Student: The target is dGTP triphosphohydrolase inhibitor: MGRLYSGNLAAYKDAIKRLREDHSVDVVVETYRREDYAQRRWVAGETLRVVLRNGVELTSKRFEQSDEDVRCNAQTEWLRKVHSDLKHWK

The starting binder is a nanobody: EVQLQASGGGLVQAGGSLRLSCAASGRTSSIYAMAWFRQAPGKEREFVTAIRWSDGSTSYTDSVKGRFTISRDNAKNTVYLEMNSLKPEDTAVYYCATFLNPSSGILQLEATYDYWGQGTQVTVSS

This is the structural model for those sequences.
């Protein structure tokens, strides 16, 4: 089991906090599995869904990096991009 | 695992027209929507238009509505952007983009799109 470095987890939580505060959205994390026929195995992943308070989804993305630290950083980068995109959306 | 090739840009006088193309290859059977974004020098990339694969519905940013038309060729996994009544303000690199997951998400957000073409330059002279 990989361990997240505390700085990466803090950045992730901050990215979620900024979305909630600046754009009044929630972030929902959902796990899933799928078959990878090329590698003949099941792949575990997480879907991050950015939603309005009424549940309407604005956007989502799947993250399948097996290393927890790599996945956390990718998720943080994406959440920051969503934050930036929402600055220009009514 | 989708590759996008944008083409059709060029230099045109104000009031003129251009037709851009974006051809998709790879895992094209899973395409959910395709969009055009543009980036003018010194500006952030902005949404221009999108077409949803399931029902062909389209959306446009306000500044291009009535002047630009997005369409698709069902047989070729290609979308087109027909640009009419071009203005100097339309000068930008135009990027096509797509994503493969079924989603009810907002097609206007850059973060929605997983795969991007390299872009094609459109220059509109006054």
């Amino acid at each position: 089991m990989g361990r997240l470095y505390s700085g990466n987890l803090a950045a992730y939580k901050d990215a979620i906090k900024r979305l909630r505060e600046d754009h009044s959205v929630d972030v929902v994390v959902e796990t899933y599995r799928r078959e990878d026929y090329a590698q003949r195995r099941w792949v575990a992943g997480e879907t991050l869904r950015v939603v309005l308070r009424n549940g309407v989804e604005l956007t989502s993305k799947r993250f399948e990096q097996s290393d927890e630290d790599v996945r956390c950083n990718a998720q943080t980068e994406w959440l920051r991009k969503v934050h930036s995109d929402l600055k220009h959306w009514k | 695992e989708v590759q996008l090739q944008a083409s059709g840009g060029g230099l045109v006088q104000a009031g003129g027209s251009l037709r851009l193309s974006c051809a998709a290859s790879g895992r094209t059977s899973s395409i959910y929507a395709m969009a055009w974004f543009r980036q003018a020098p010194g500006k952030e990339r902005e949404f221009v238009t999108a077409i949803r694969w399931s029902d062909g519905s389209t959306s446009y940013t306000d500044s291009v509505k009535g002047r630009f038309t997005i369409s698709r060729d069902n047989a070729k996994n290609t979308v087109y952007l027909e640009m009419n009544s071009l203005k100097p303000e339309d000068t930008a690199v135009y990027y096509c983009a797509t994503f493969l997951n079924p989603s009810s998400g907002i097609l206007q957000l850059e973060a929605t799109y997983d795969y991007w073409g390299q872009g094609t330059q459109v220059t509109v002279s006054s």

With each chain numbered sequentially, how does the nanobody sit on the target?

Tutor: The structures and binding outcomes here are all computed from modeled complexes, not measured. The binder relies mostly on its CDR3 loop, which lies against a target strand, Leu58 to Arg62, and a helical face running from Trp78 to His88. Binder Ile106 and Leu109 cover a hydrophobic patch around target Leu58 and Trp89, while Ala111 nestles against the helix. Binder Glu110 and Asp114 form salt bridges with target Lys81 and Lys61, and binder Thr112 and framework Glu44 hydrogen-bond to target Thr59 and His88, respectively.

Student: Taking the best design so far as the parent each time, what does Ser104Arg in CDR3 do?

Tutor: The mutant ranks lower. The serine only grazes target Glu57, and with arginine the binder has no reliable placement. So light a contact doesn't explain the drop. The starting design remains the parent.

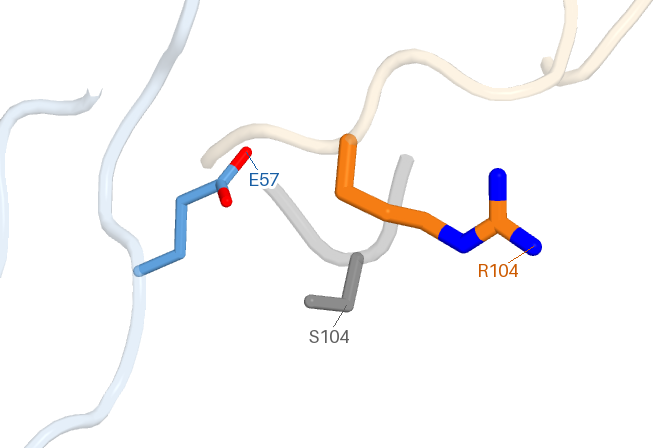
Ser104Arg is shown with the old side chain in gray, the new one in orange and target Glu57 in blue. These views use one predicted model apiece and draw its polar contacts as dashes; a bond that most other predictions lack is treated as absent in the text.

Student: What about Ser104Arg together with Leu109Phe?

Tutor: Predicted binding is improved, and both replacements carry forward. Like the leucine, Phe109 rests against target Thr59, Asp85, Leu86 and Trp89, though it gives up Leu58. Arg104 just brushes target Thr59 and Ser60, and binder Thr112 loses its hydrogen bond. Since arginine alone ranks lower, the gain points to phenylalanine, at least alongside Arg104. Its broad ring may fill the patch between strand and helix more fully.

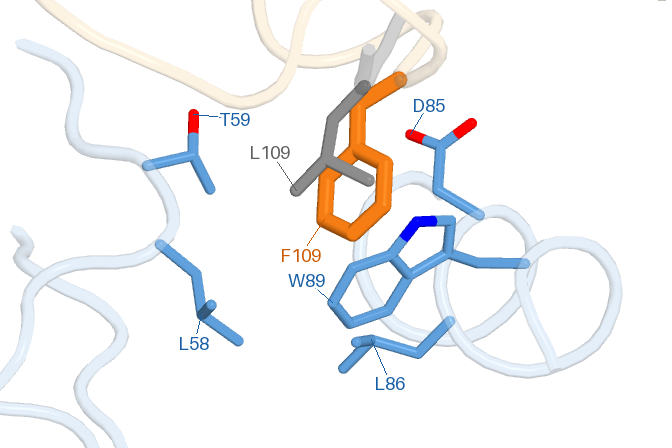
Leu109Phe is shown among target Leu58, Thr59, Asp85, Leu86 and Trp89.

Student: And Gln108Phe, next door?

Tutor: It underperforms the parent in silico by a wide margin. Glutamine hardly reaches target Asp85. The new ring leans on target Trp89, while binder Phe109 loses touch with target Thr59. A second ring may disturb how the first sits; in any case, an added hydrophobic contact is not automatically a gain.

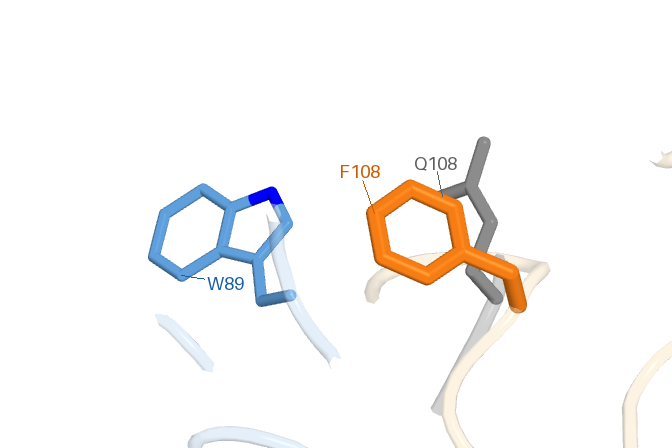
Gln108Phe is shown beside target Trp89.

Student: How does Ala111Gly fare?

Tutor: It is expected to reduce affinity sharply. Alanine fits against target Trp78, Lys81 and Val82, and its backbone hydrogen-bonds to Trp78 and Asp85. The glycine mutant finds no dependable pose. Removing the methyl group probably leaves a gap and loosens the backbone that makes those bonds.

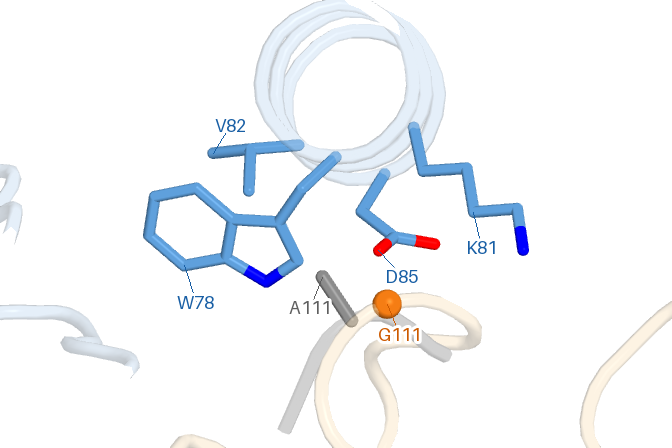
Ala111Gly is shown with target Trp78, Lys81, Val82 and Asp85.

Student: What happens with Ala111Ser plus Asp114Glu?

Tutor: The pair ranks lower. Ser111 keeps both backbone bonds and adds a hydrogen bond to target Asp85, but no longer packs against Trp78. The longer Glu114 touches target Lys61 without the salt bridge. Elsewhere, binder Pro102 meets target Arg62, Arg104 gains backbone bonds to target Thr59 and Ser60, and Phe109 leaves Thr59. The losses seem to outweigh the gains, though neither replacement can be blamed alone.

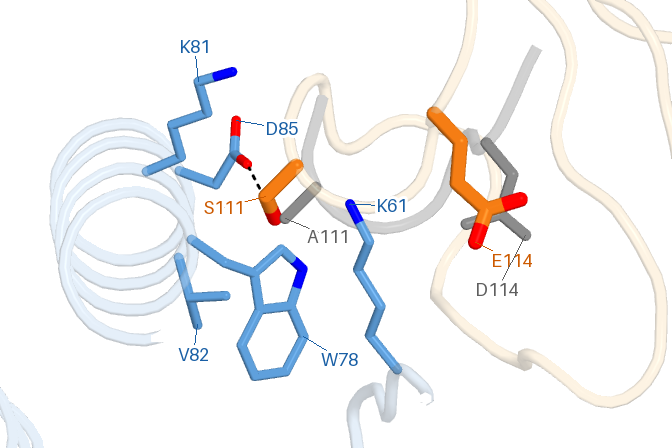
Ala111Ser and Asp114Glu are shown with target Lys61, Trp78, Lys81, Val82 and Asp85.

Student: What does Ile106Pro do?

Tutor: It is expected to enhance affinity, and this mutant becomes the parent. Isoleucine lies against target Leu58 and Trp89 and shares a backbone hydrogen bond with Leu58. Proline retains only the Leu58 packing here, while binder Phe109 regains contact with that same leucine. Proline restricts the backbone, so it may hold the loop in a shape worth more than the lost bond.

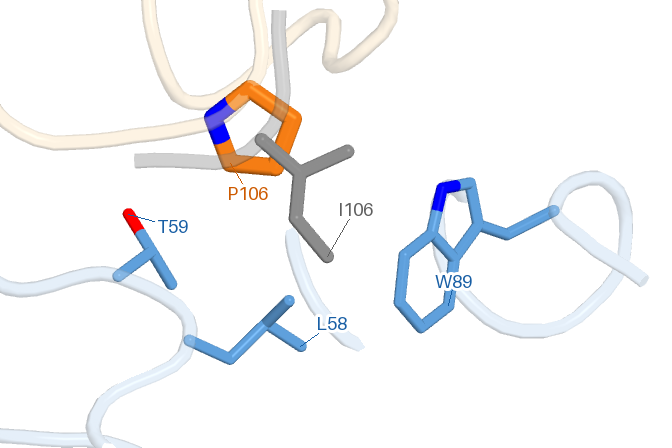
Ile106Pro is shown near target Leu58, Thr59 and Trp89.

Student: And Ala111Thr on that parent?

Tutor: Predicted binding is greatly reduced. Alanine's close fit against the target helix gives way to an uncertain pose. Threonine adds both a branch and a hydroxyl, a combination that may suit the space by target Trp78 and Val82 poorly.

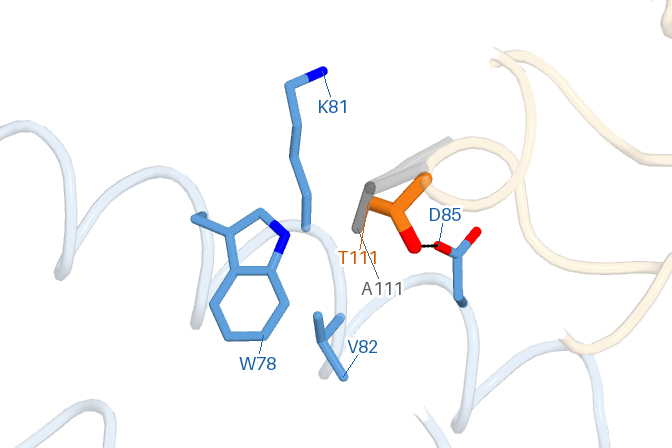
Ala111Thr is shown against target Trp78, Lys81, Val82 and Asp85.

Student: How about Gly105Pro?

Tutor: It ranks far lower. Glycine merely skims target Leu58 and Thr59, yet the mutant cannot be placed reliably. Glycine allows backbone angles that proline cannot adopt, and the loop may need them beside the strand.

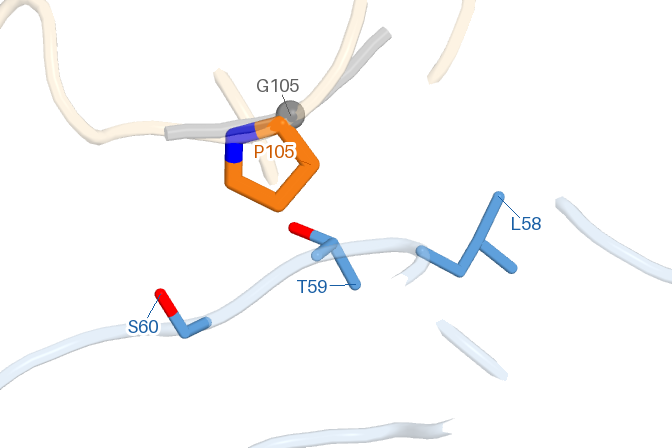
Gly105Pro is laid onto the parent's pose beside target Leu58, Thr59 and Ser60.

Student: What comes of Phe109Asn?

Tutor: A large loss of affinity is expected. The parent's ring contacts target Leu58, Asp85, Leu86 and Trp89, and with asparagine no convincing complex emerges. A small polar amide is probably poor cover for this largely nonpolar surface.

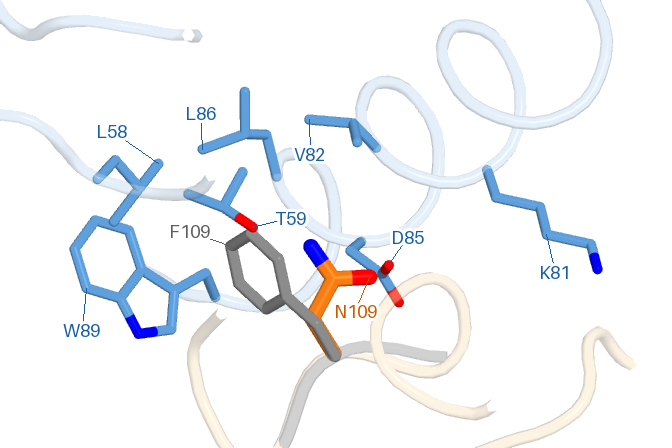
Phe109Asn is overlaid on the parent's pose near target Leu58, Asp85, Leu86 and Trp89.

Student: And Arg104Gln with Phe109Tyr?

Tutor: This mutant badly underperforms in silico. In the current parent, Arg104 hydrogen-bonds through its backbone to target Thr59 and Ser60, and Phe109 occupies the hydrophobic patch. Glutamine could in principle keep those bonds, and tyrosine keeps a ring, but the pose becomes uncertain. This pair alone doesn't show which is responsible.

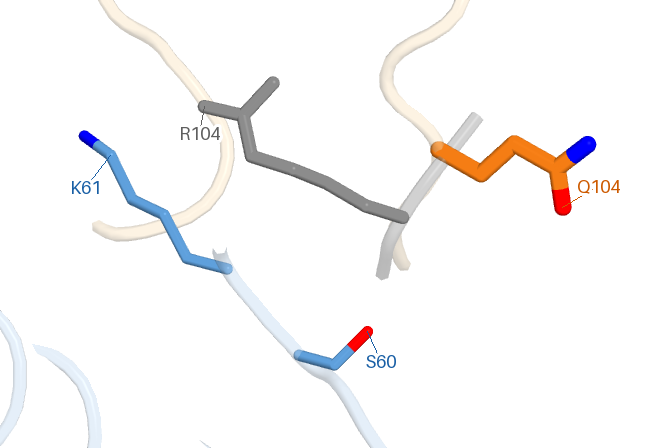
Arg104Gln is laid onto the parent's pose by target Ser60 and Lys61.

Student: Where does Ala111Val land?

Tutor: Lower than the parent in the ranking. Valine preserves the packing against target Trp78, Lys81 and Val82 and the backbone bond to Asp85, but loses the bond to Trp78. Binder Asp114 also loses its salt bridge to target Lys61, and binder Glu110 comes near the like-charged target Asp85. Extra bulk plausibly shifts the loop. The similarly sized threonine fares worse, so polarity may matter too.

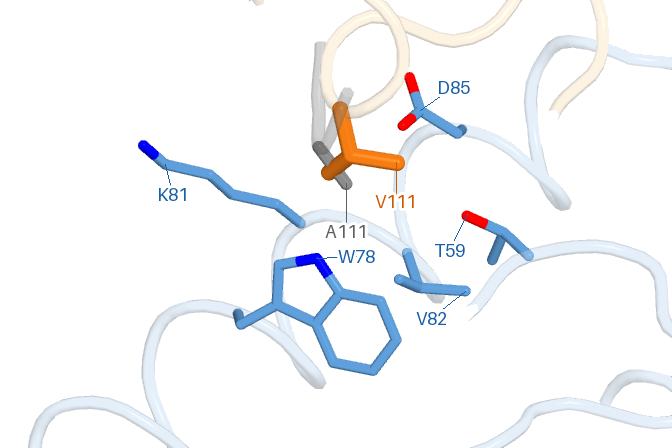
Ala111Val is shown with target Thr59, Trp78, Lys81, Val82 and Asp85.

Student: What about Phe109Tyr by itself?

Tutor: Predicted binding is strongly reduced. One added hydroxyl turns the ring's fit against target Leu58, Leu86 and Trp89 into an unsettled pose, perhaps because that group lacks room or a hydrogen-bond partner. Tyrosine could therefore account for the earlier drop with Arg104Gln, leaving glutamine's own effect unknown.

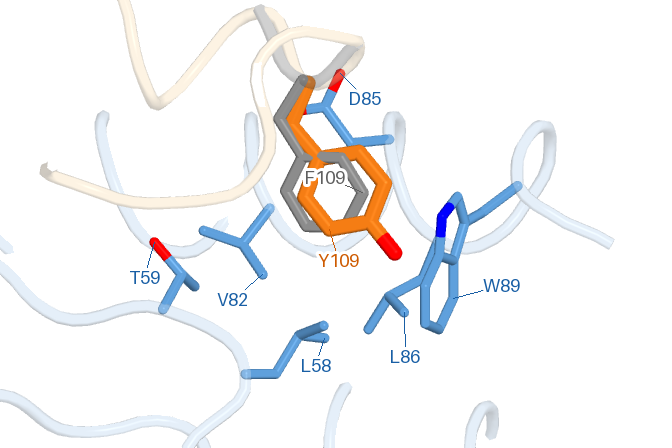
Phe109Tyr is superimposed on the parent's pose among target Leu58, Asp85, Leu86 and Trp89.

Student: And Arg104Lys combined with Phe109Gly?

Tutor: That ranks far lower, with no trustworthy pose. Lysine keeps the positive charge near the target strand, whereas glycine removes the whole side chain covering the hydrophobic patch. The missing ring is the likelier cause, although the two replacements aren't separated.

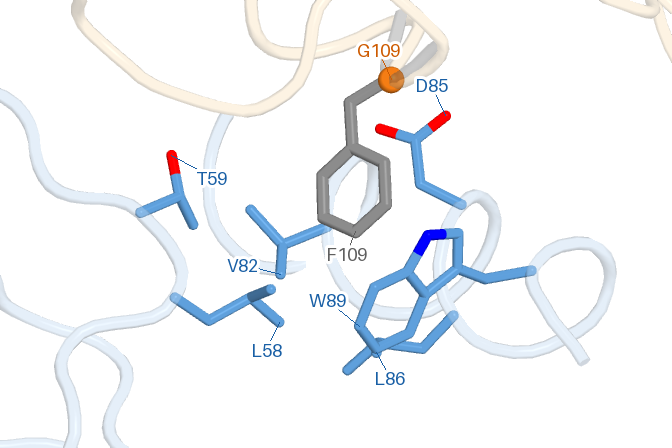
Phe109Gly is laid onto the parent's pose with target Leu58, Asp85, Leu86 and Trp89.

Student: How does Phe109His compare?

Tutor: It is expected to reduce affinity greatly. No clear arrangement replaces the phenyl ring's contacts with the target's leucines and Trp89. Histidine is aromatic but smaller and more polar, which suggests that a flat ring alone is not enough.

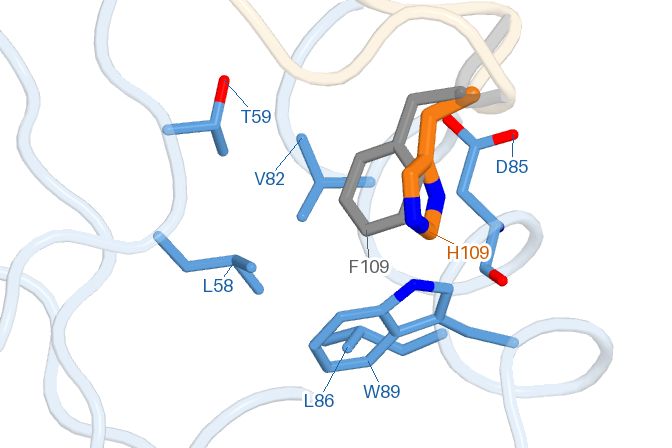
Phe109His is overlaid on the parent's pose beside target Leu58, Asp85, Leu86 and Trp89.

Student: What do Glu110Lys and Ala111Glu do together?

Tutor: They fall far below the parent in silico. In the parent, both positions hydrogen-bond through their backbones to target Asp85; the mutant has no reliable placement. Glutamate at 111 would bring bulk and negative charge close to that aspartate, but the charge reversal at 110 may contribute as well.

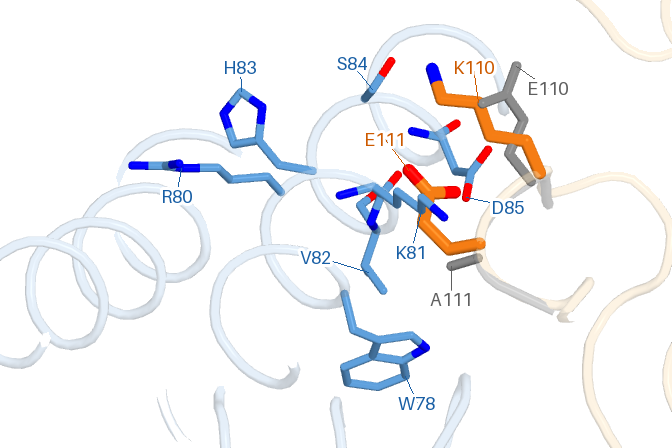
Glu110Lys and Ala111Glu are laid onto the parent's pose along target Trp78, Lys81, Val82 and Asp85.

Student: What about Phe99Gly, near the start of CDR3?

Tutor: It outperforms the parent in silico and is kept. Neither residue at 99 touches the target steadily, so the effect appears indirect. Binder Pro102 and Ser103 now settle against target Arg62 and Lys61, respectively, while framework Glu44 loses a salt bridge that the parent makes with target Lys87. Removing the ring may let the loop lie closer along the strand.

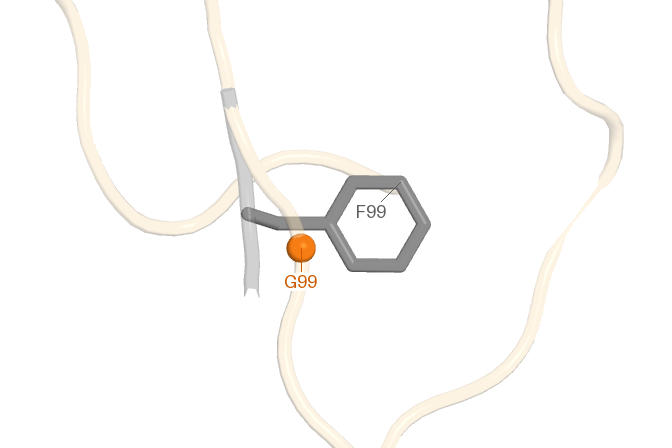
Phe99Gly is shown with no target residue close enough to be drawn.

Student: And Gly105Leu with Asp114Pro?

Tutor: Predicted binding is severely reduced, and the pose is uncertain. Leucine adds bulk where glycine just grazes target Leu58 and Thr59, and proline removes the charge that pairs with target Lys61. Either could also distort the loop, so the cause is unresolved.

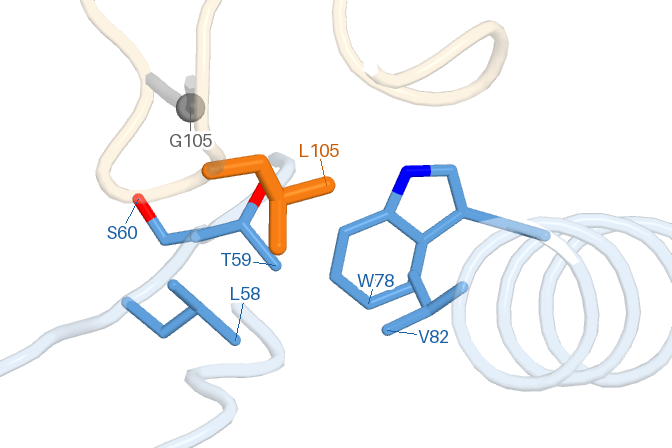
Gly105Leu is laid onto the parent's pose near target Leu58, Thr59, Ser60, Trp78 and Val82.

Student: Which design comes out best overall?

Tutor: The one carrying Phe99Gly, Ser104Arg, Ile106Pro and Leu109Phe. It ranks far higher than the start, and its interface is predicted with confidence.

Its sequence is: EVQLQASGGGLVQAGGSLRLSCAASGRTSSIYAMAWFRQAPGKEREFVTAIRWSDGSTSYTDSVKGRFTISRDNAKNTVYLEMNSLKPEDTAVYYCATGLNPSRGPLQFEATYDYWGQGTQVTVSS

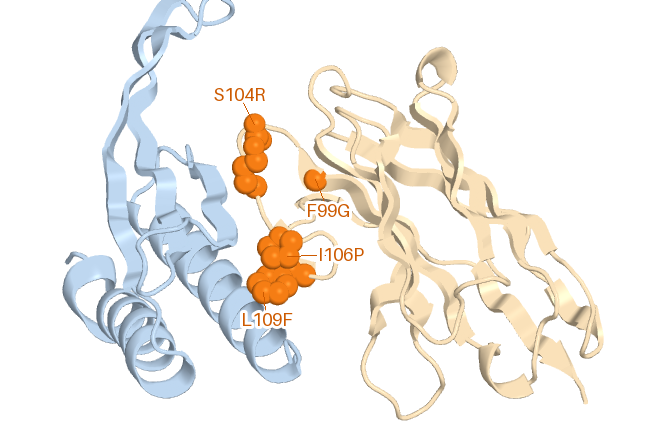
The final complex shows the target in pale blue and the binder in pale orange, with side chains that differ from the start as orange spheres.

Student: So what does this target want from a binder?

Tutor: The predictions favor a CDR3 with two closely fitted nonpolar anchors: phenylalanine at 109 against target Leu58, Leu86 and Trp89, and alanine at 111 against target Trp78, Lys81 and Val82. In the final complex, binder Pro106 and Gln108 also rest on target Trp89. Backbone hydrogen bonds tie binder 104 to the strand and 110 and 111 to the helix, while Asp114 pairs with target Lys61 and Glu44 bonds to target His88. Loop shape seems to matter too, with glycine favored at 99 and 105 and proline at 106.

They argue against polar or tiny side chains at 109, even tyrosine; against shrinking, enlarging or adding polarity to Ala111; and against phenylalanine at 108 or proline at 105. Keeping Glu110 and Asp114 looks prudent, though the evidence there comes only from double mutants.